# Redesigning a helical minibinder against a DUF86 protein

The target is a DUF86 domain-containing protein from a Calditrichota bacterium. Its binding site is mostly helical and mixes exposed hydrophobic side chains with polar and charged ones.

Target sequence: MSQRNEIYVVDILHAARLVQSFLLNVDRGAFDRDIMRQSAVIHQLMVIGEAAKHISQQFKDDHPEVPWKDMAGMRDILIHAYRRINLDEVWSAAKVHVPDLIRQIEPLMPSNQ

Starting sequence of the 79-residue minibinder: MESMEEMVERMVKEGASPDEIYAAYTARIAAGEDSAEAYAEAAERIREIAEELPDDEEAMKDFLFHLGWMLERLSEQAQ

All structures and binding outcomes here are computed, not measured.

The binder meets the target mainly through helices 2 and 4. From helix 2, D19 and Y22 hydrogen bond to target H43 and S39, respectively, while T26 and I29 rest on target M36. Helix 4 runs from target K53 at one end to target I35 at the other. Each step makes one or more swaps in the baseline, the best design so far.

## Step 1: D19N

Against the target, D19N makes for a better predicted binder. On helix 2, the old aspartate and the new asparagine both hydrogen bond to target H43, so the swap removes a charge while keeping the interaction. Binder H66 gains a hydrogen bond to the backbone of target S39 but stops packing on target H43, and binder W69 loses target L87. A neutral amide may let the interface settle more favorably. D19N enters the baseline.

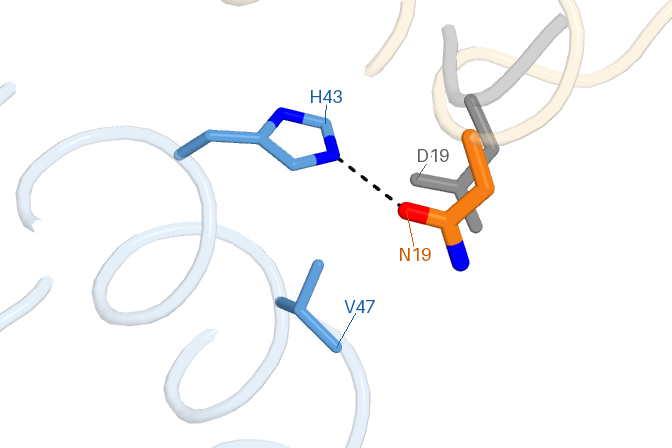
D19N near target H43 and V47, with the old side chain in gray, the new one in orange and target residues in blue. In every panel, a dashed line is a polar contact in that particular model; the discussion ignores those that don't recur across predictions.

## Step 2: M70F

For the binder carrying M70F, predicted association is disfavored relative to the baseline. The methionine on helix 4 lies against target M36 and S39, whereas the ring lies against I35 and S39. Binder H66 loses its hydrogen bonds to target S39, and binder R47 comes near the like-charged target R83. In these surroundings, the rigid ring seems to be accommodated at the expense of H66. M70 stays.

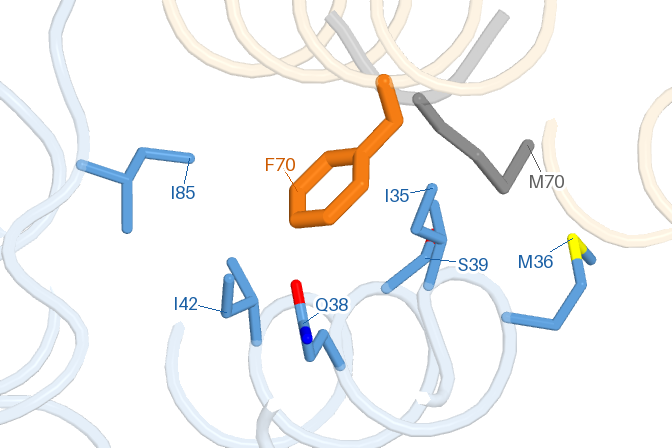
M70F with target I35, M36, Q38, S39, I42 and I85.

## Step 3: Y22F

The predicted effect of Y22F on affinity is detrimental. The tyrosine on helix 2 packs on target H43 and hydrogen bonds to S39 and the A40 backbone. Phenylalanine touches all of these but has no hydroxyl for bonding. Binder H66 also loses its bond to the target S39 backbone, and binder M70 leaves target M36. Here, packing apparently does not repay those losses, and Y22 stays.

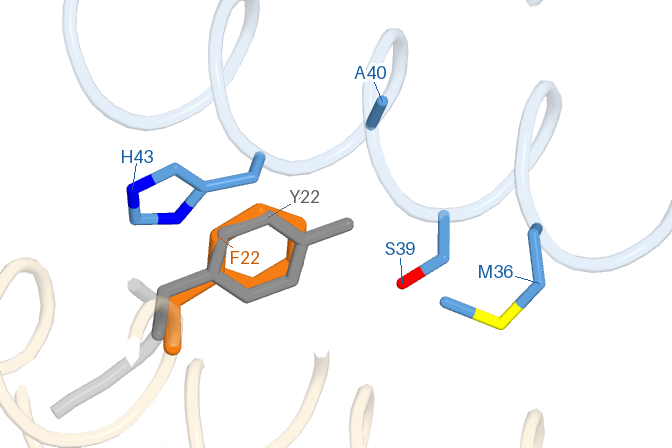
Y22F with target M36, S39, A40 and H43.

## Step 4: N19S/A59V

With N19S/A59V, the modelled association seems to deteriorate. Serine still hydrogen bonds to target H43, and valine on helix 4 packs on target E50 as alanine does. The contacts therefore do not explain the decline, and neither swap can be singled out. Both are dropped.

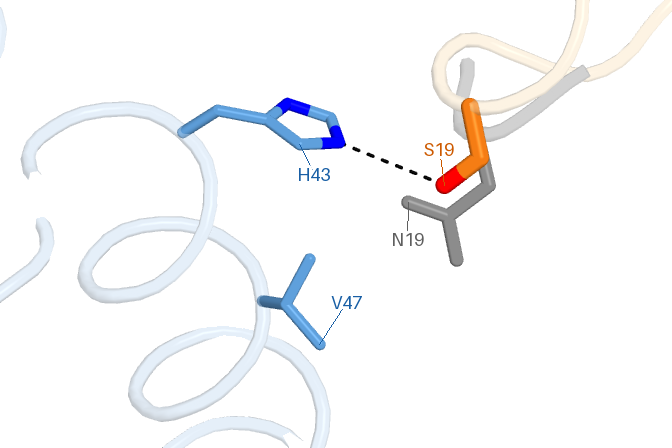
N19S beside target H43 and V47.

## Step 5: E58M

According to the structural model, E58M leaves binding about the same. The glutamate on helix 4 forms salt bridges with target K53 and R75, while methionine finds no stable partner. Binder R47 also approaches target R83. Salt bridges at an interface edge often add little because water competes for the charges, which may be the case here. With nothing gained, E58 stays.

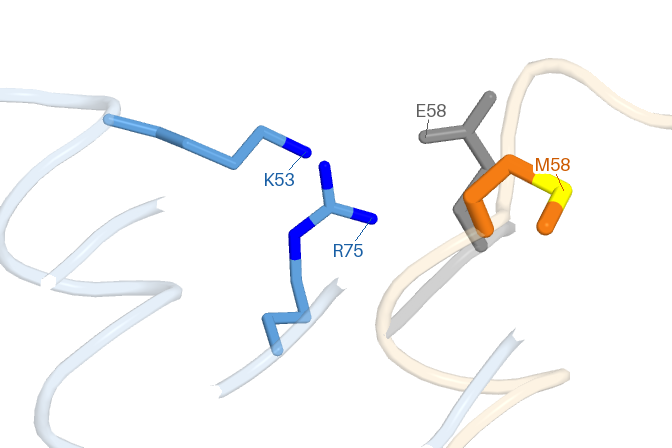
E58M beside target K53 and R75.

## Step 6: Y22F/E58K/Q77M

Y22F/E58K/Q77M makes for a far worse predicted binder. No reliable complex emerges, so only the old contacts can guide an explanation. The swaps remove the Y22 hydroxyl, replace the glutamine resting on target I35, and put a positive charge where the binder faces target K53 and R75. Repulsion could compound the loss seen with Y22F alone. The baseline stands.

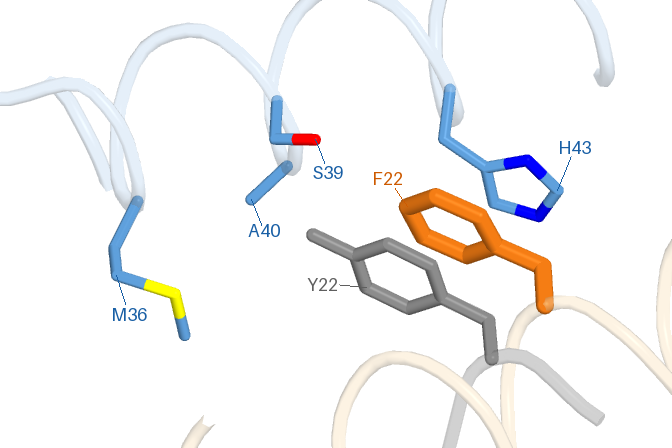
Y22F with target M36, S39, A40 and H43.

## Step 7: M70R

For the binder carrying M70R, predicted association is strongly disfavored, and the model cannot place it with confidence. Methionine covers target M36 and S39. Arginine would bring a charge into this largely nonpolar patch, probably shedding water without finding a compensating partner. The swap is discarded.

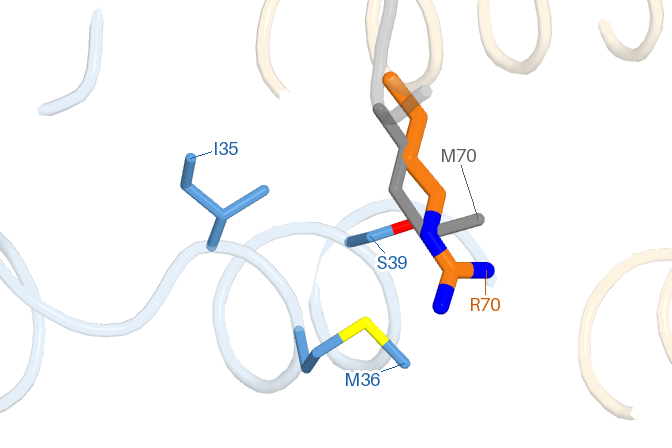
M70R with target I35, M36 and S39.

## Step 8: Y22L/R73I

The expected effect of Y22L/R73I on affinity is severely detrimental, with no dependable binding geometry. Leucine lacks the flat ring that Y22 lays against target H43. On helix 4, R73 packs on target I35 and hydrogen bonds to Q38, a bond isoleucine cannot make. Either loss could be responsible, and neither swap is kept.

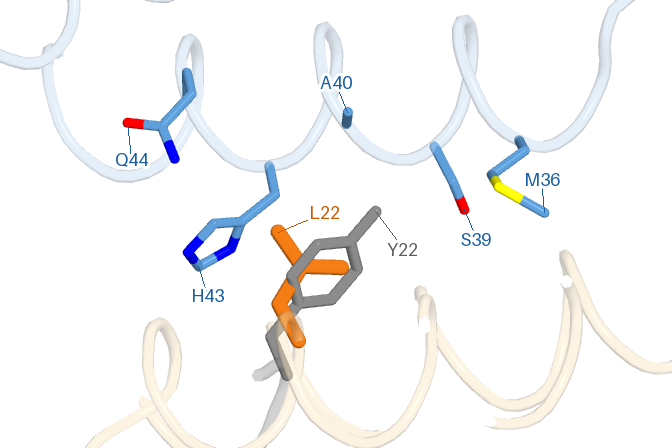
Y22L with target M36, S39, A40, H43 and Q44.

## Step 9: E58F/Q77Y

With E58F/Q77Y, the modelled association deteriorates sharply and the binder's placement becomes uncertain. Rings replace the glutamate paired with target K53 and R75 and the glutamine touching target I35. Since E58M gives up the same salt bridges harmlessly, aromatic bulk at one or both positions is a likelier cause. The baseline is unchanged.

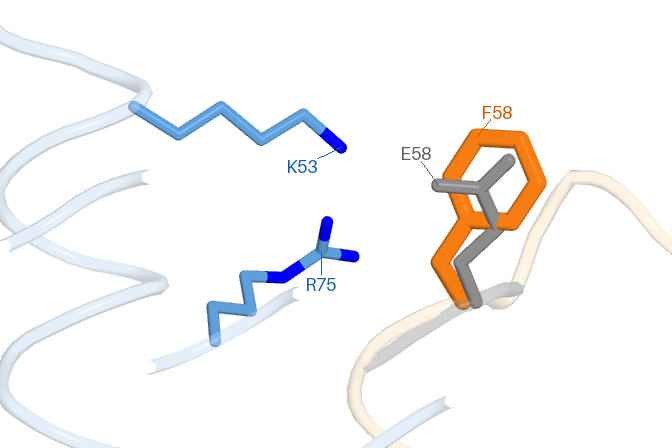
E58F beside target K53 and R75, with the variant laid onto the earlier design's pose.

## Step 10: Y22V

According to the structural model, Y22V greatly decreases binding and leaves no trustworthy complex. Valine is short, branched and less suited to a helix, and it probably cannot span target S39, A40 and H43 as tyrosine does. Because Y22F costs much less, the ring appears to matter more than its hydroxyl. Y22 is retained.

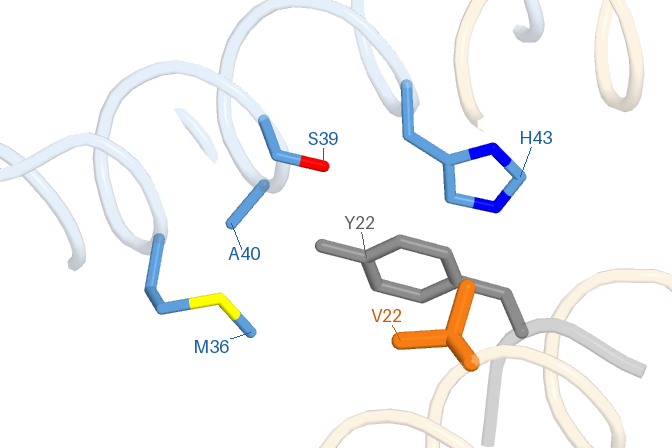
Y22V with target M36, S39, A40 and H43.

## Step 11: N19L/E58Y/R73F

Against the target, N19L/E58Y/R73F makes for a much poorer predicted binder, with no well-defined position. The swaps remove the side chains that hydrogen bond to target H43 and Q38 and the charge that pairs with target K53 and R75. Added hydrophobic surface seems a poor substitute for these polar partners, although the individual costs are unknown. None is adopted.

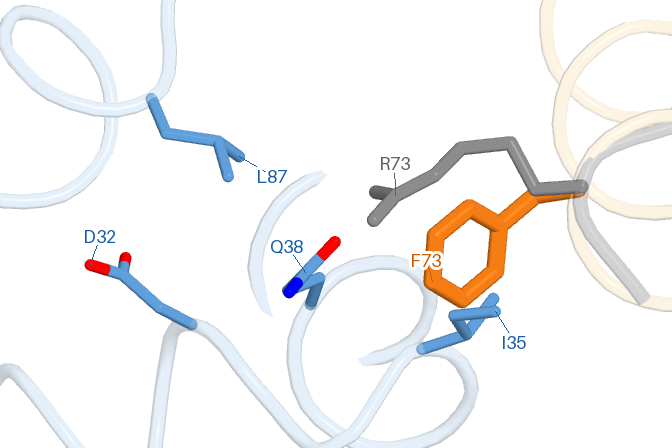
R73F with target D32, I35, Q38 and L87, with the variant laid onto the earlier design's pose.

## Step 12: I29Y/R73S/L74E

Predicted association for the binder carrying I29Y/R73S/L74E falls far below the baseline, and no convincing complex forms. Binder I29, R73 and L74 together cover target I35 and M36. Tyrosine adds bulk, serine is likely too short to reach target Q38, and glutamate sets a charge against hydrophobic side chains. Any of these could disrupt the patch, and all are discarded.

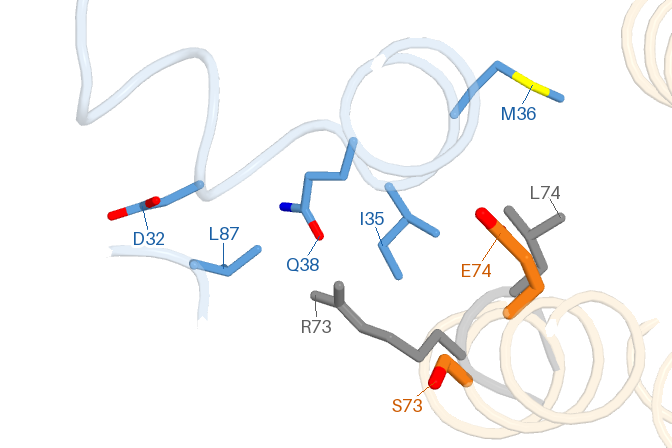
R73S and L74E with target D32, I35, M36, Q38 and L87.

## Step 13: D62H/F65L/Q77N

The computed effect of D62H/F65L/Q77N on affinity is detrimental. Along helix 4, position 62 exchanges a salt bridge with target R75 for packing on I79, while L65 and N77 keep their predecessors' contacts with target Y82 and I35. Binder H66 picks up target L78 but loses its bond to the S39 backbone, and binder M70 leaves target M36. The lost polar interactions may outweigh the new packing. The baseline stands.

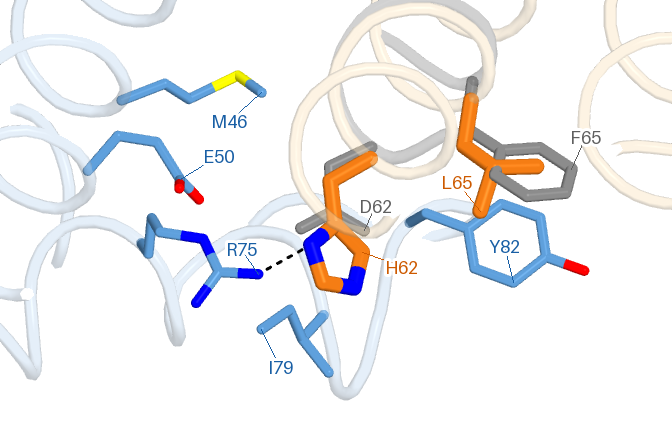
D62H and F65L with target M46, E50, R75, I79 and Y82.

## Step 14: N19H

With N19H, the predicted association seems to weaken. Asparagine hydrogen bonds to target H43, but histidine only grazes it. Although histidine can form such bonds, its larger ring presumably cannot adopt the required geometry here. N19 stays.

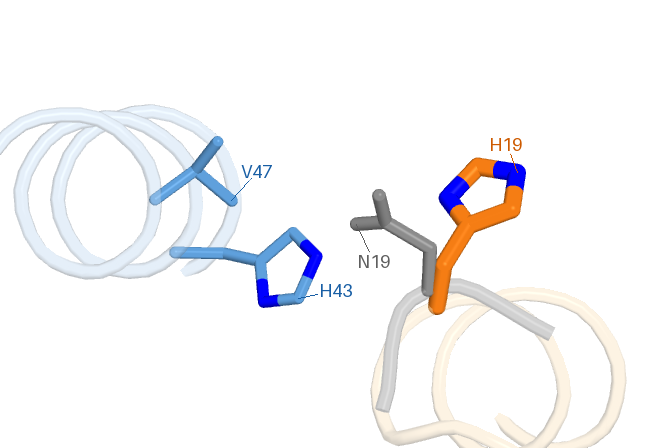
N19H beside target H43 and V47.

## Step 15: E58S/D62E/F63R

According to the structural model, E58S/D62E/F63R decreases binding drastically, leaving the arrangement of the complex unresolved. Serine removes one acid facing target R75, and glutamate lengthens the other. Arginine replaces the helix 4 ring that packs on target H43. Burying that charge is a plausible cause, but it is not tested separately. The swaps are dropped.

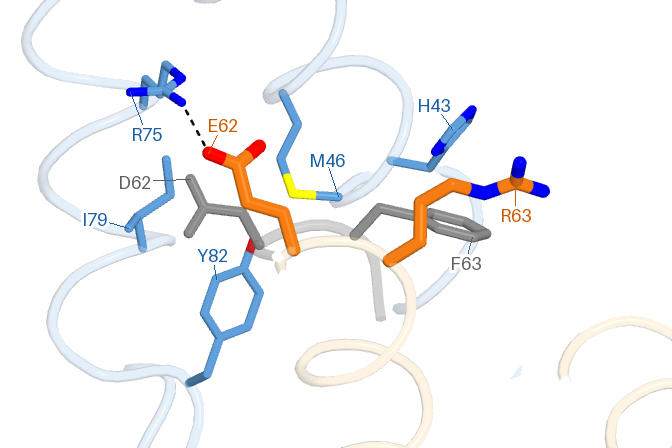
D62E and F63R with target H43, M46, R75, I79 and Y82.

## Step 16: I29V/W69F

I29V/W69F makes for a better predicted binder against the target. Both side chains shrink and stay hydrophobic. V29 still touches target M36, and F69 keeps target I85 while giving up I42. Binder Y25 now packs on target M36 and hydrogen bonds to S39, as binder Y22 changes from bonding with that serine to packing on it. Binder M70 loses target M36. Less bulk may let helix 2 seat better, though the credit belongs to the pair. Both swaps enter the baseline.

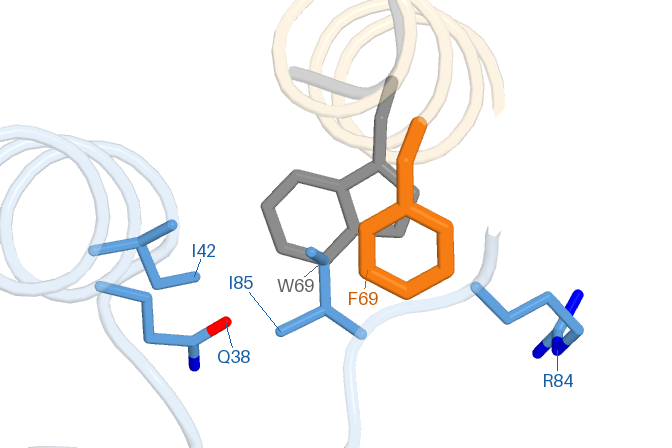
W69F with target Q38, I42, R84 and I85.

## Step 17: P18L/Y25K/E58H

For the binder carrying P18L/Y25K/E58H, predicted association is heavily disfavored, with no credible placement. P18 on helix 2 only brushes target H43, and the E58 salt bridges appear dispensable from step 5. Suspicion thus falls on replacing Y25, which engages target M36 and S39, with a flexible, charged lysine, although the other swaps may contribute. None is kept.

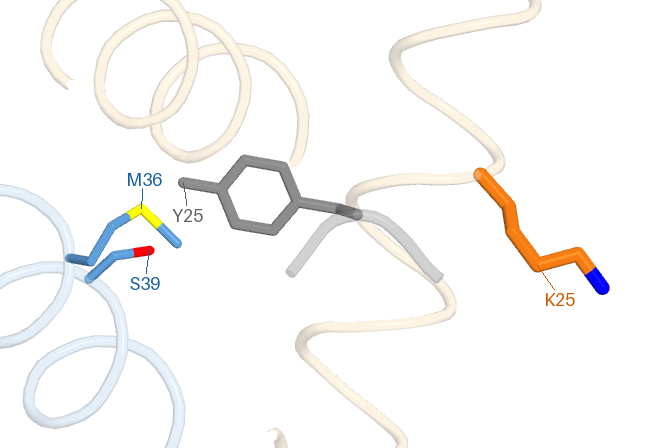
Y25K beside target M36 and S39, with the variant laid onto the earlier design's pose.

## Step 18: P18T/Y22F/M70F

The predicted effect of P18T/Y22F/M70F on affinity is beneficial. T18, like proline, makes only marginal contact with target H43. F22 gives up the hydrogen bond to the target A40 backbone and packs on S39, A40 and H43. Where M70 touches target S39 alone, F70 spreads over I35, Q38, S39 and I42. Binder H66 stops packing on target H43 but keeps its hydrogen bonds to S39.

Y22F and M70F each lower predicted binding in the earlier baseline, so context matters. Y25 now bonds to target S39, perhaps making the Y22 hydroxyl expendable, and W69F may have freed room for F70 at target I42. These remain inferences, and all three swaps are carried forward together.

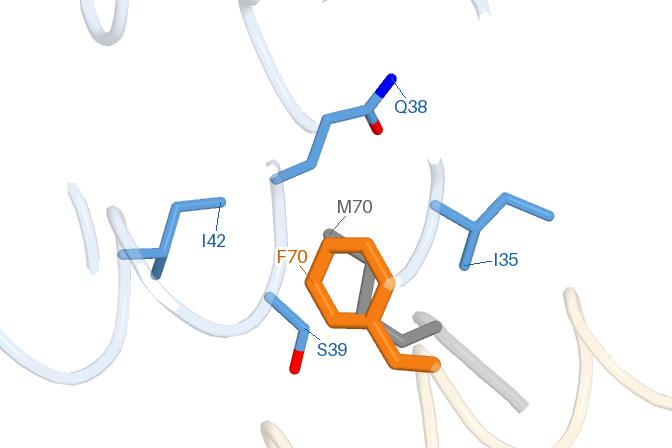
M70F with target I35, Q38, S39 and I42.

## The final design

The best design overall carries P18T/D19N/Y22F/I29V/W69F/M70F. Its interface is confidently modelled, and it is predicted to bind far better than the starting design.

Final sequence: MESMEEMVERMVKEGASTNEIFAAYTARVAAGEDSAEAYAEAAERIREIAEELPDDEEAMKDFLFHLGFFLERLSEQAQ

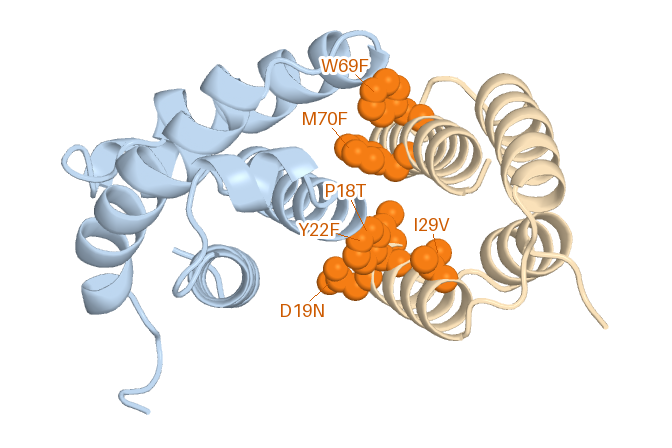
The final complex, with the target in pale blue, the binder in pale orange and the side chains that differ from the start as orange spheres.

## What this target wants from a binder

The predictions favor a close-fitting, largely hydrophobic face over the target helix running from I35 to H43, with hydrogen bonds centered on target S39. Binder Y25 and H66 supply those bonds, and several poorer variants weaken the hold of H66. Position 22 favors an aromatic ring across target S39, A40 and H43. At position 19, neutral asparagine is the preferred partner for target H43, ahead of aspartate or histidine.

Position 70 favors an uncharged, hydrophobic side chain, with phenylalanine fitting in the design that also has V29, F69, T18 and F22. Binder V29 and L74 help cover target M36, F63 meets target H43, and F65 and F69 rest on target Y82, with F69 also reaching R83 and I85. Binder R73 packs on target I35 and bonds to Q38, while D62 pairs with target R75. Both are worth keeping, though neither is tested alone. The salt bridges of binder E58 appear optional.

The predictions argue against a small side chain at position 22, a charge at position 70 and, less directly, charges at 25, 63 or 74 or bulky rings at the polar positions 58, 73 and 77. They also show that a swap disfavored alone can belong to a favored combination once its neighbors have changed.